# Shaping a minibinder against a WXG100 protein

The target is a Chloroflexota protein of the WXG100 family of type VII secretion substrates, or possibly one domain of it. The site runs mostly along its helices, mixing hydrophobic and charged side chains.

Target sequence: MAYDEPAMRRLIHLPEAVQAYRRGLEEETPQRLGMEVRRALLEELPTLWTGEAAQGYLEEAQRRLEIFQRWLVEGQHLSRAIAAGEERIAQVVAEVEQMLRSLPDPTL

Our binder has 76 residues and three helices.

Starting sequence: SKFLKAAEEYKKKDFGLAELNEYLDLDSSGLPKSVQEILDFYRGIKKKHKKIRKGPFKPLDFFAAPGEKAEKKAKQ

Folding the sequences together gives this model.
Amino acid sequence: MAYDEPAMRRLIHLPEAVQAYRRGLEEETPQRLGMEVRRALLEELPTLWTGEAAQGYLEEAQRRLEIFQRWLVEGQHLSRAIAAGEERIAQVVAEVEQMLRSLPDPTL
Amino acid sequence: SKFLKAAEEYKKKDFGLAELNEYLDLDSSGLPKSVQEILDFYRGIKKKHKKIRKGPFKPLDFFAAPGEKAEKKAKQ
């Protein structure tokens, strides 16, 4: 089987790429967005509105907050799944490094 | 509308995927099976993340805050 050597050499840096994804998900999703969503849905409404129209809007806003909460929970599950793969990545990269050392080269 | 804007920003965030995407886009046929398996694992995570970002919600156009309804049909 002929291996793609350039691609295999790039894989040595796969762990850093996975960490960047994990960090991006953790940094930008749960805390900042949750605060913005809560502020947008709730802070501007209760002081200005009363009655059935305001109640209907608040009920729908609350339902959407529940949907958003599910997004945040699923995001945390994704972050854990990403982390769970990091040990396997280290094993795979070690295998790739060994394979690269075993390939014929002009410096024998 | 602010909720929709925040949700749209969430959908557009790359979440640091730029580097990882270069690996996920590789033609895996020239790579060891263990590599193909781990790349497929992360391809699956990315796909699940995309599904989360599509979340089932609609614009809150029923009872918008004052001013939001004024963004109106005139934009069409």

Every structure and outcome here is a computed prediction, untested by experiment. Each mutant is made from the best design so far, which we call the reference, and judged against it.

## Helix 3 and the first loop

Binder Q36, P59 and G67 make no steady contact with the target. Is Q36->R/P59->Q/G67->I better, worse or the same as the starting design? Better, by prediction, and it becomes the reference. Q59 hydrogen-bonds to target R64 and packs against target F68, I67 reaches target A40 and L41, and R36 stays unengaged. The added contacts plausibly help, though we cannot credit any one mutation.

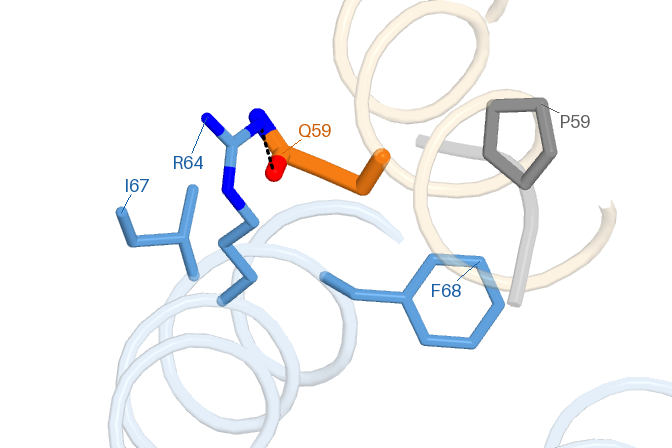
P59->Q beside target R64, I67 and F68, with the old binder laid onto the new pose (old side chain gray, new orange, target residues blue). The close-ups each come from a single predicted structure, whose polar contacts are dashed; the text counts only contacts that most of the models share.

Binder K13, in the first loop, now forms a salt bridge with target E27. Would K13->M bind less well? No, it is predicted to bind better, and we carry it forward. Methionine lies against target E27, T29 and P30. An exposed salt bridge is often worth little in water, so broader nonpolar contact may be the better bargain.

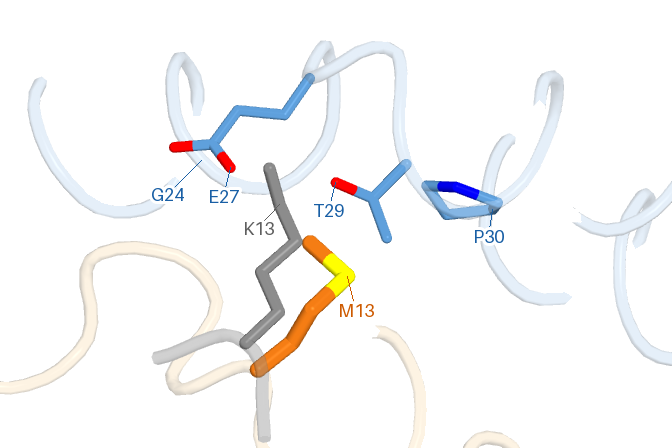
K13->M with target G24, E27, T29 and P30.

Early in helix 3, binder V35 rests on target L11 and V92. Does V35->A help or hurt? Neither, in the prediction, so the reference stays. Alanine hardly reaches either partner, suggesting that this packing is dispensable.

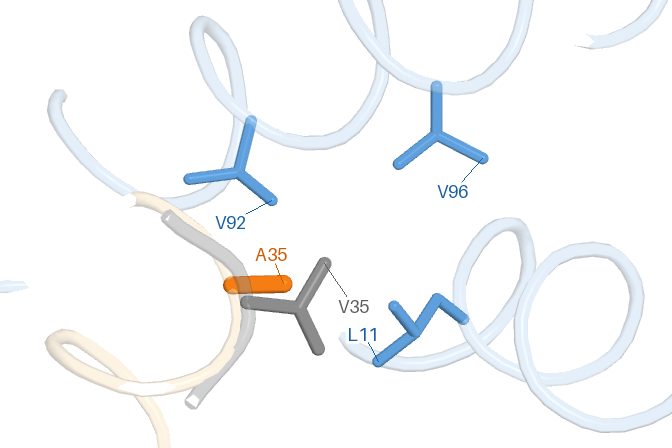
V35->A with target L11, V92 and V96.

Binder Y42 sits among target V18, I82, G85 and I89, hydrogen-bonding to the I82 backbone. Binder E9 pairs with target R32, and binder K58 grazes target R64. Is there any benefit from E9->Y/Y42->L/K58->S? None; it is a predicted liability. L42 touches target L14, V18 and I89 without the hydrogen bond, Y9 trades the salt bridge for target P30, and S58 remains marginal. Either lost polar interaction could contribute.

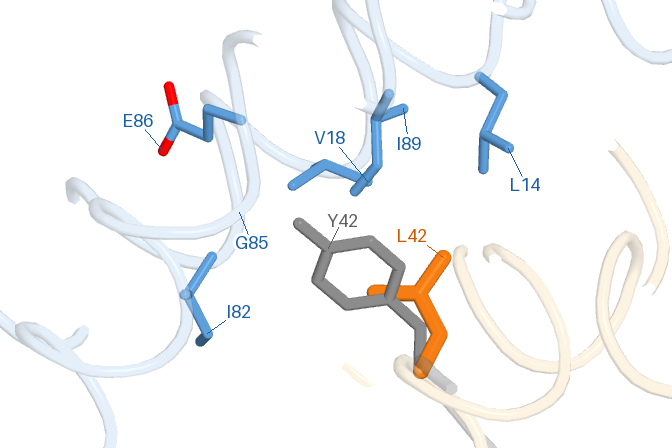
Y42->L with target L14, V18, I82 and I89.

## Helix 2 and the aromatic side chains

On helix 2, binder Y23 covers target R10, L11, L14 and A17 and hydrogen-bonds to the R10 backbone. Does binding survive Y23->R intact? No, predicted binding weakens. Arginine keeps the hydrogen bond but packs only against target L14, and binder E9 loses its salt bridge. A positive charge may be unwelcome on this hydrophobic patch beside the target's own arginine.

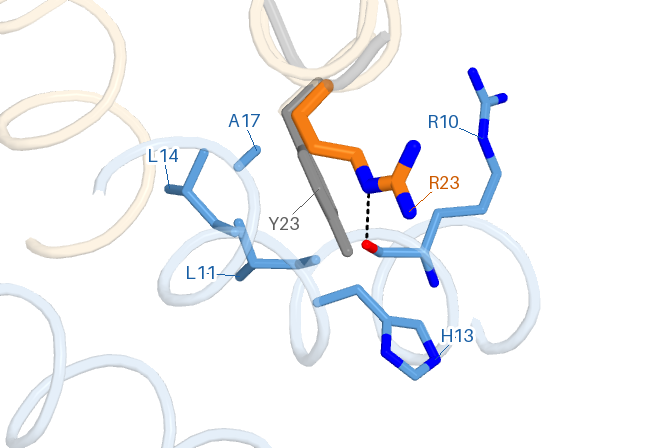
Y23->R with target R10, L11, L14 and A17.

Take those two backbone-bonded binder tyrosines again, along with binder K2, which touches target E36. Is K2->F/Y23->F/Y42->W better, worse or the same? Worse, as computed. F23 and W42 keep their packing and add target H13 and Y21 respectively, but both hydrogen bonds disappear, and F2 only brushes target E36. The missing hydroxyls or tryptophan's bulk may be responsible.

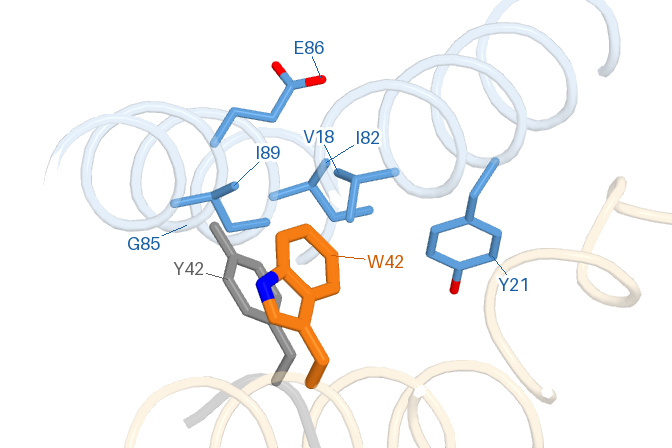
Y42->W with target V18, Y21, I82 and I89.

On helix 3, binder F62 packs against target Y57, E60, A61 and R64, with its backbone hydrogen-bonded to Y57. Binder A7 and K46 skim target L33 and Y21. Would A7->N/K46->R/F62->Y bind less well? No, about as well in the prediction, and the reference stands. All three positions keep their contacts, so the extra hydroxyl at 62 seems tolerated.

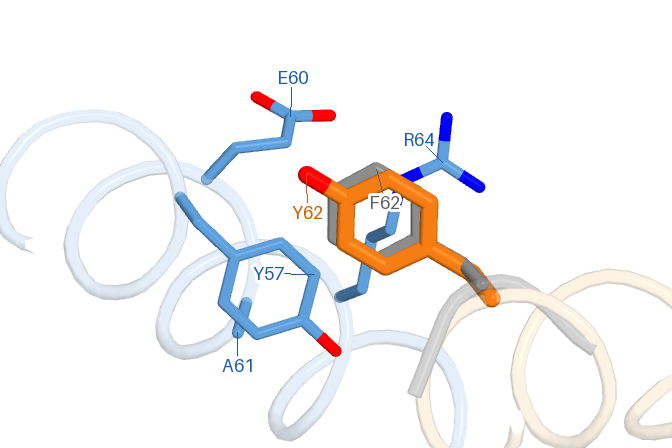
F62->Y with target Y57, E60, A61 and R64.

In and around helix 2, binder F15 touches target L25, binder L20 covers target A17 and Y21, and binder G30 shares a backbone hydrogen bond with target D4. Does F15->Y/L20->Q/G30->L help or hurt? It hurts predicted binding. Yet Y15 adds target Y21 and G24, Q20 hydrogen-bonds to the target A17 backbone, and L30 adds target Y3. These contacts do not explain the setback, though burying polar groups may carry a cost.

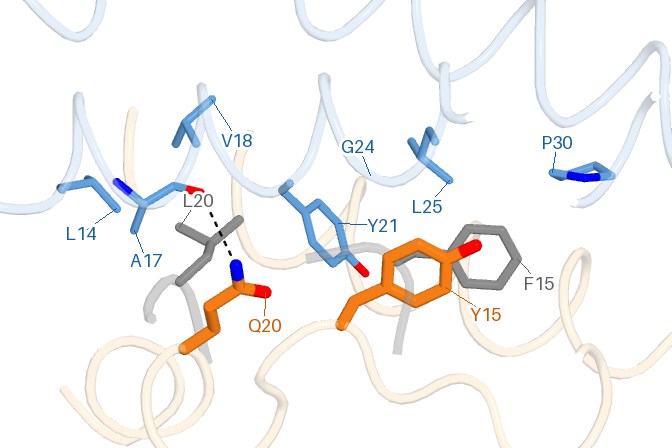
F15->Y and L20->Q with target A17, Y21, G24 and L25.

## Along the long helix

Binder L17, L39 and A70 contact target Y21, L14 and L48, respectively. Is there any benefit from L17->A/L39->Q/A70->K? None; predicted binding is far worse. A17 still meets target Y21, Q39 has no steady partner, K70 shifts to target W49, and helix 1 sheds contacts. Placing polar side chains opposite leucines is a possible cause, as is shrinking binder L17.

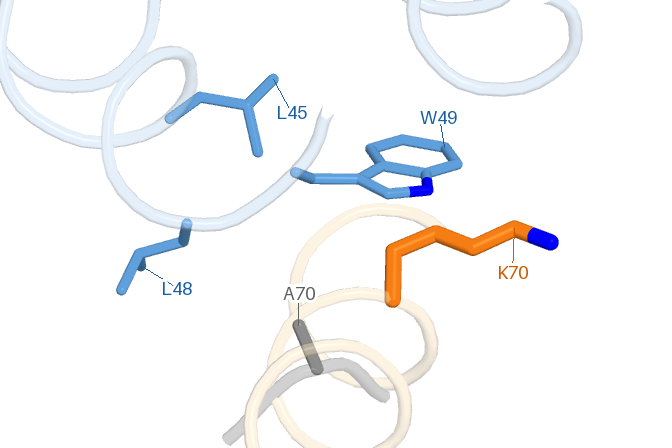
A70->K with target L45, L48 and W49.

Binder Y10 packs against target P30, L33 and L72, binder E37 grazes target R88, and binder F62 occupies the patch around target Y57. Does binding survive Y10->F/E37->A/F62->M intact? No, it is predicted to weaken greatly. F10 keeps only target L33, M62 keeps only target R64 and loses the backbone hydrogen bond, and A37 remains peripheral. Two aromatic anchors appear to loosen at once, and we cannot say which matters more.

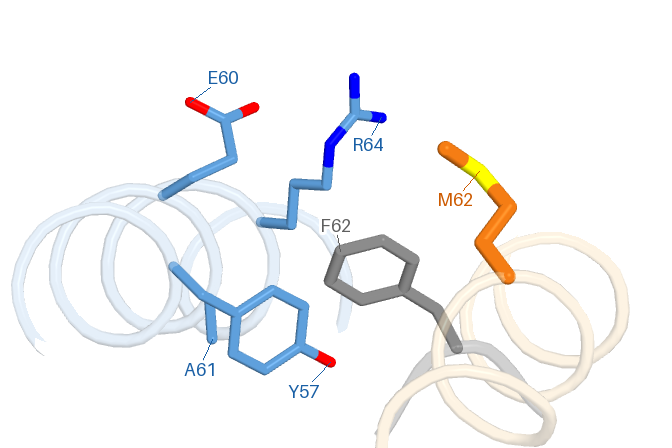
F62->M with target Y57, E60, A61 and R64.

Binder K51 leans on target W71, binder P56 on target F68 and W71, and binder L26 just reaches target A7 and R10. Is L26->M/K51->F/P56->I better, worse or the same? Better, by prediction, and it is our new reference. F51 meets target W71, I56 extends its packing to target L72, and M26 stays marginal. Hydrophobic side chains plausibly suit this aromatic patch, and removing proline may steady the helix, but the contributions are not separated.

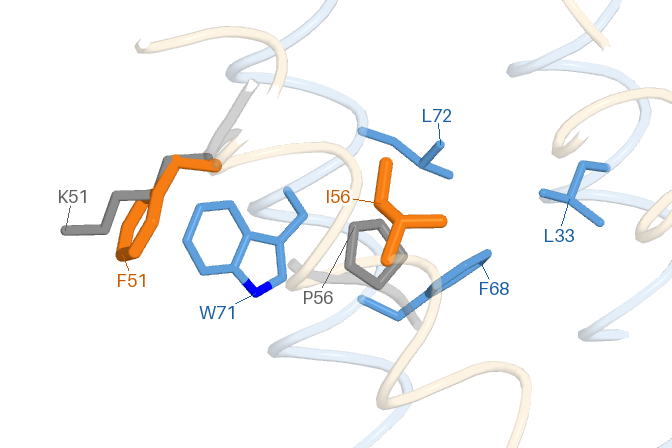
P56->I and K51->F with target L33, F68, W71 and L72.

Return to binder V35, against target L11 and V92. Binder F41 touches target G85, and binder A74 skims target L48. Would V35->M/F41->S/A74->M bind less well? No, about as well as modelled, so we keep the reference. M35 adds target M8, E95 and V96, M74 settles on target L48, and S41 only brushes target R88. Binder Y42 loses its hydrogen bond, so either gains offset losses or these contacts matter little.

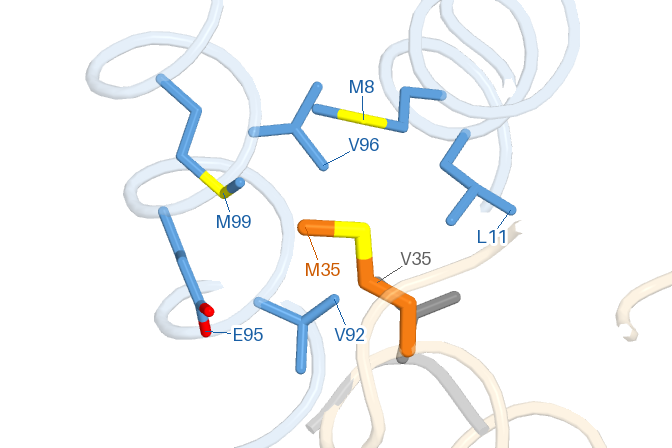
V35->M with target M8, L11, V92, E95 and V96.

Binder Y23 still covers the patch around target L14. Binder I56 meets target F68, W71 and L72, and binder Q59 hydrogen-bonds to target R64. Does Y23->Q/I56->L/Q59->L help or hurt? Neither, as computed, and the reference is unchanged. L56 keeps the same partners, while L59 loses the hydrogen bond and gains target W71. Q23 makes the same reduced contacts that arginine did. Arginine's charge may therefore have been the trouble, unless the two leucines are compensating here.

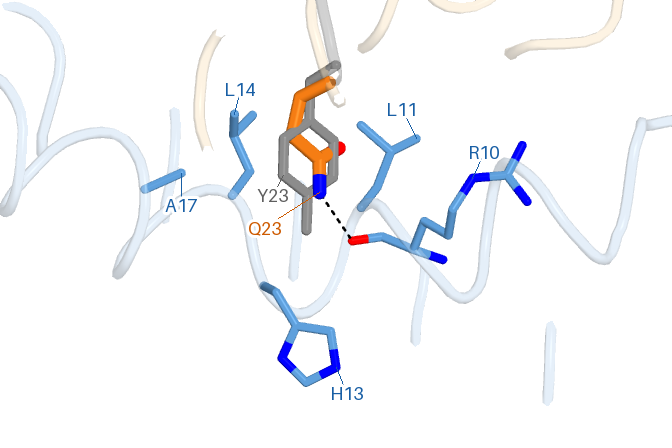
Y23->Q with target R10, L11, L14 and A17.

## Around helix 2 and the loops

Binder E19 rests against target A17. Is there any benefit from E19->F? No predicted benefit and no harm, so we leave it behind. The ring adds target E16, a charged neighbour that probably offers little hydrophobic burial.

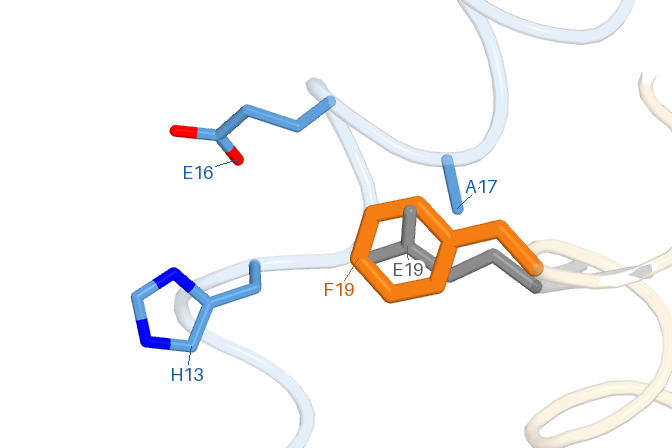
E19->F with target H13, E16 and A17.

Binder E9 pairs with target R32, binder L20 covers target A17 and Y21, and binder K48 touches target L78. Does binding survive E9->R/L20->G/K48->Y intact? No, it weakens in the prediction. Y48 hydrogen-bonds to target E74, but R9 forfeits the salt bridge and G20 nearly all its packing. These losses, and glycine's tendency to destabilize helices, may outweigh the new bond.

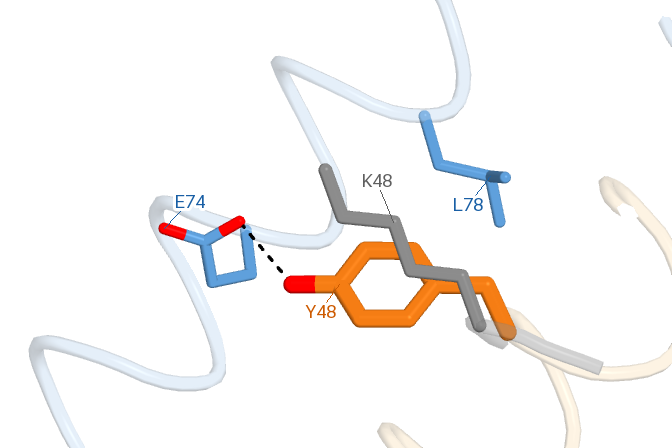
K48->Y with target E74 and L78.

Three binder residues make only glancing contact: G16 with target A17, A20, Y21 and G24; M26 with target A7 and R10; and K46 with target Y21. Is G16->I/M26->Q/K46->R better, worse or the same? Worse, as modelled. I16 packs against target Y21 and G24, the other two remain marginal, and binder Y10 and M13 both lose target P30. Since R46 appeared earlier without evident harm, the loop mutations are likelier causes; perhaps position 16 needs glycine's flexibility.

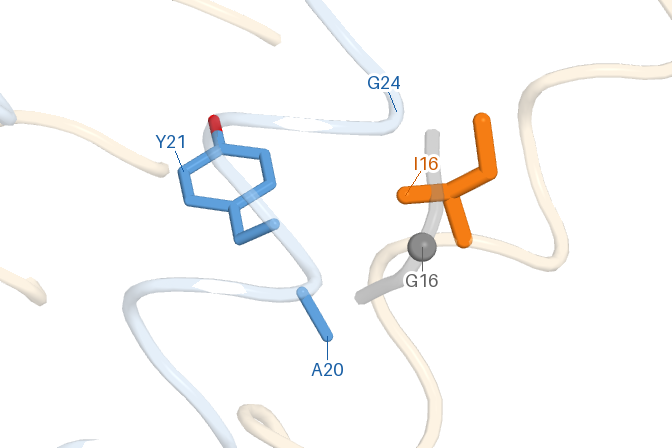
G16->I with target A20, Y21 and G24.

## Between the target's helices

Binder L60 bridges target L33 and F68. Would L60->F bind less well? No, it is expected to bind about as well, and the reference stays. The ring has the same partners, suggesting that leucine already does the job.

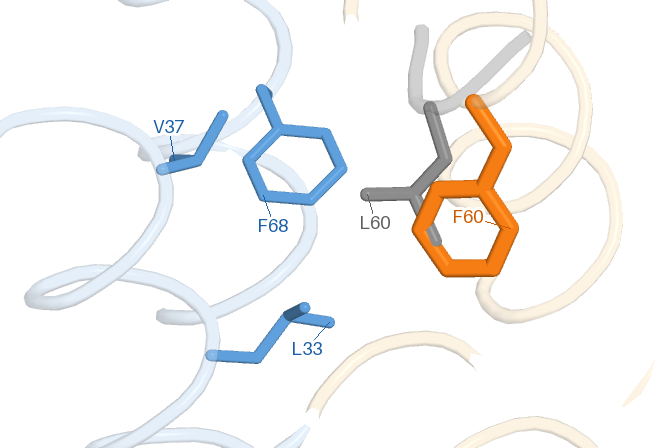
L60->F with target L33, V37 and F68.

## The whole interface

The best design carries K13->M/L26->M/Q36->R/K51->F/P56->I/P59->Q/G67->I. It is predicted to bind far better than the start, with a confidently modelled interface.

Final sequence: SKFLKAAEEYKKMDFGLAELNEYLDMDSSGLPKSVREILDFYRGIKKKHKFIRKGIFKQLDFFAAPIEKAEKKAKQ

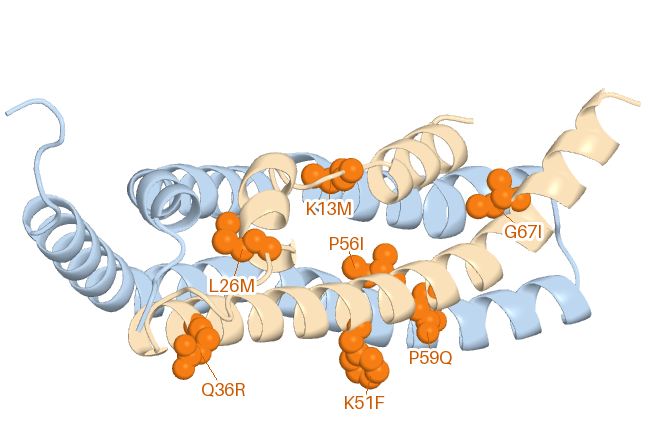
The final complex, with the target pale blue, the binder pale orange and side chains that differ from the start as orange spheres.

So what does this target want? The predictions favor a long hydrophobic interface with a few polar links. The clearest gain, because it came from a single mutation, is methionine at binder position 13, against target T29 and P30. Favored within groups of mutations are hydrophobic side chains at binder 51 and 56 near target W71, glutamine at 59 near target R64 (leucine also appears tolerated), and isoleucine at 67 against target L41.

Mostly on the evidence of combined mutations, the predictions also favor keeping the binder's tyrosines at 10 and 42, an aromatic ring at 62, leucines at 17, 20 and 39, glycine at 16, and glutamate at 9 opposite target R32. They argue against arginine at binder 23, where tyrosine covers a hydrophobic patch, and more tentatively against polar replacements at binder 20, 39 and 70. Extra bulk at binder 19, 35 or 60 brings no predicted gain, even where it touches more of the target.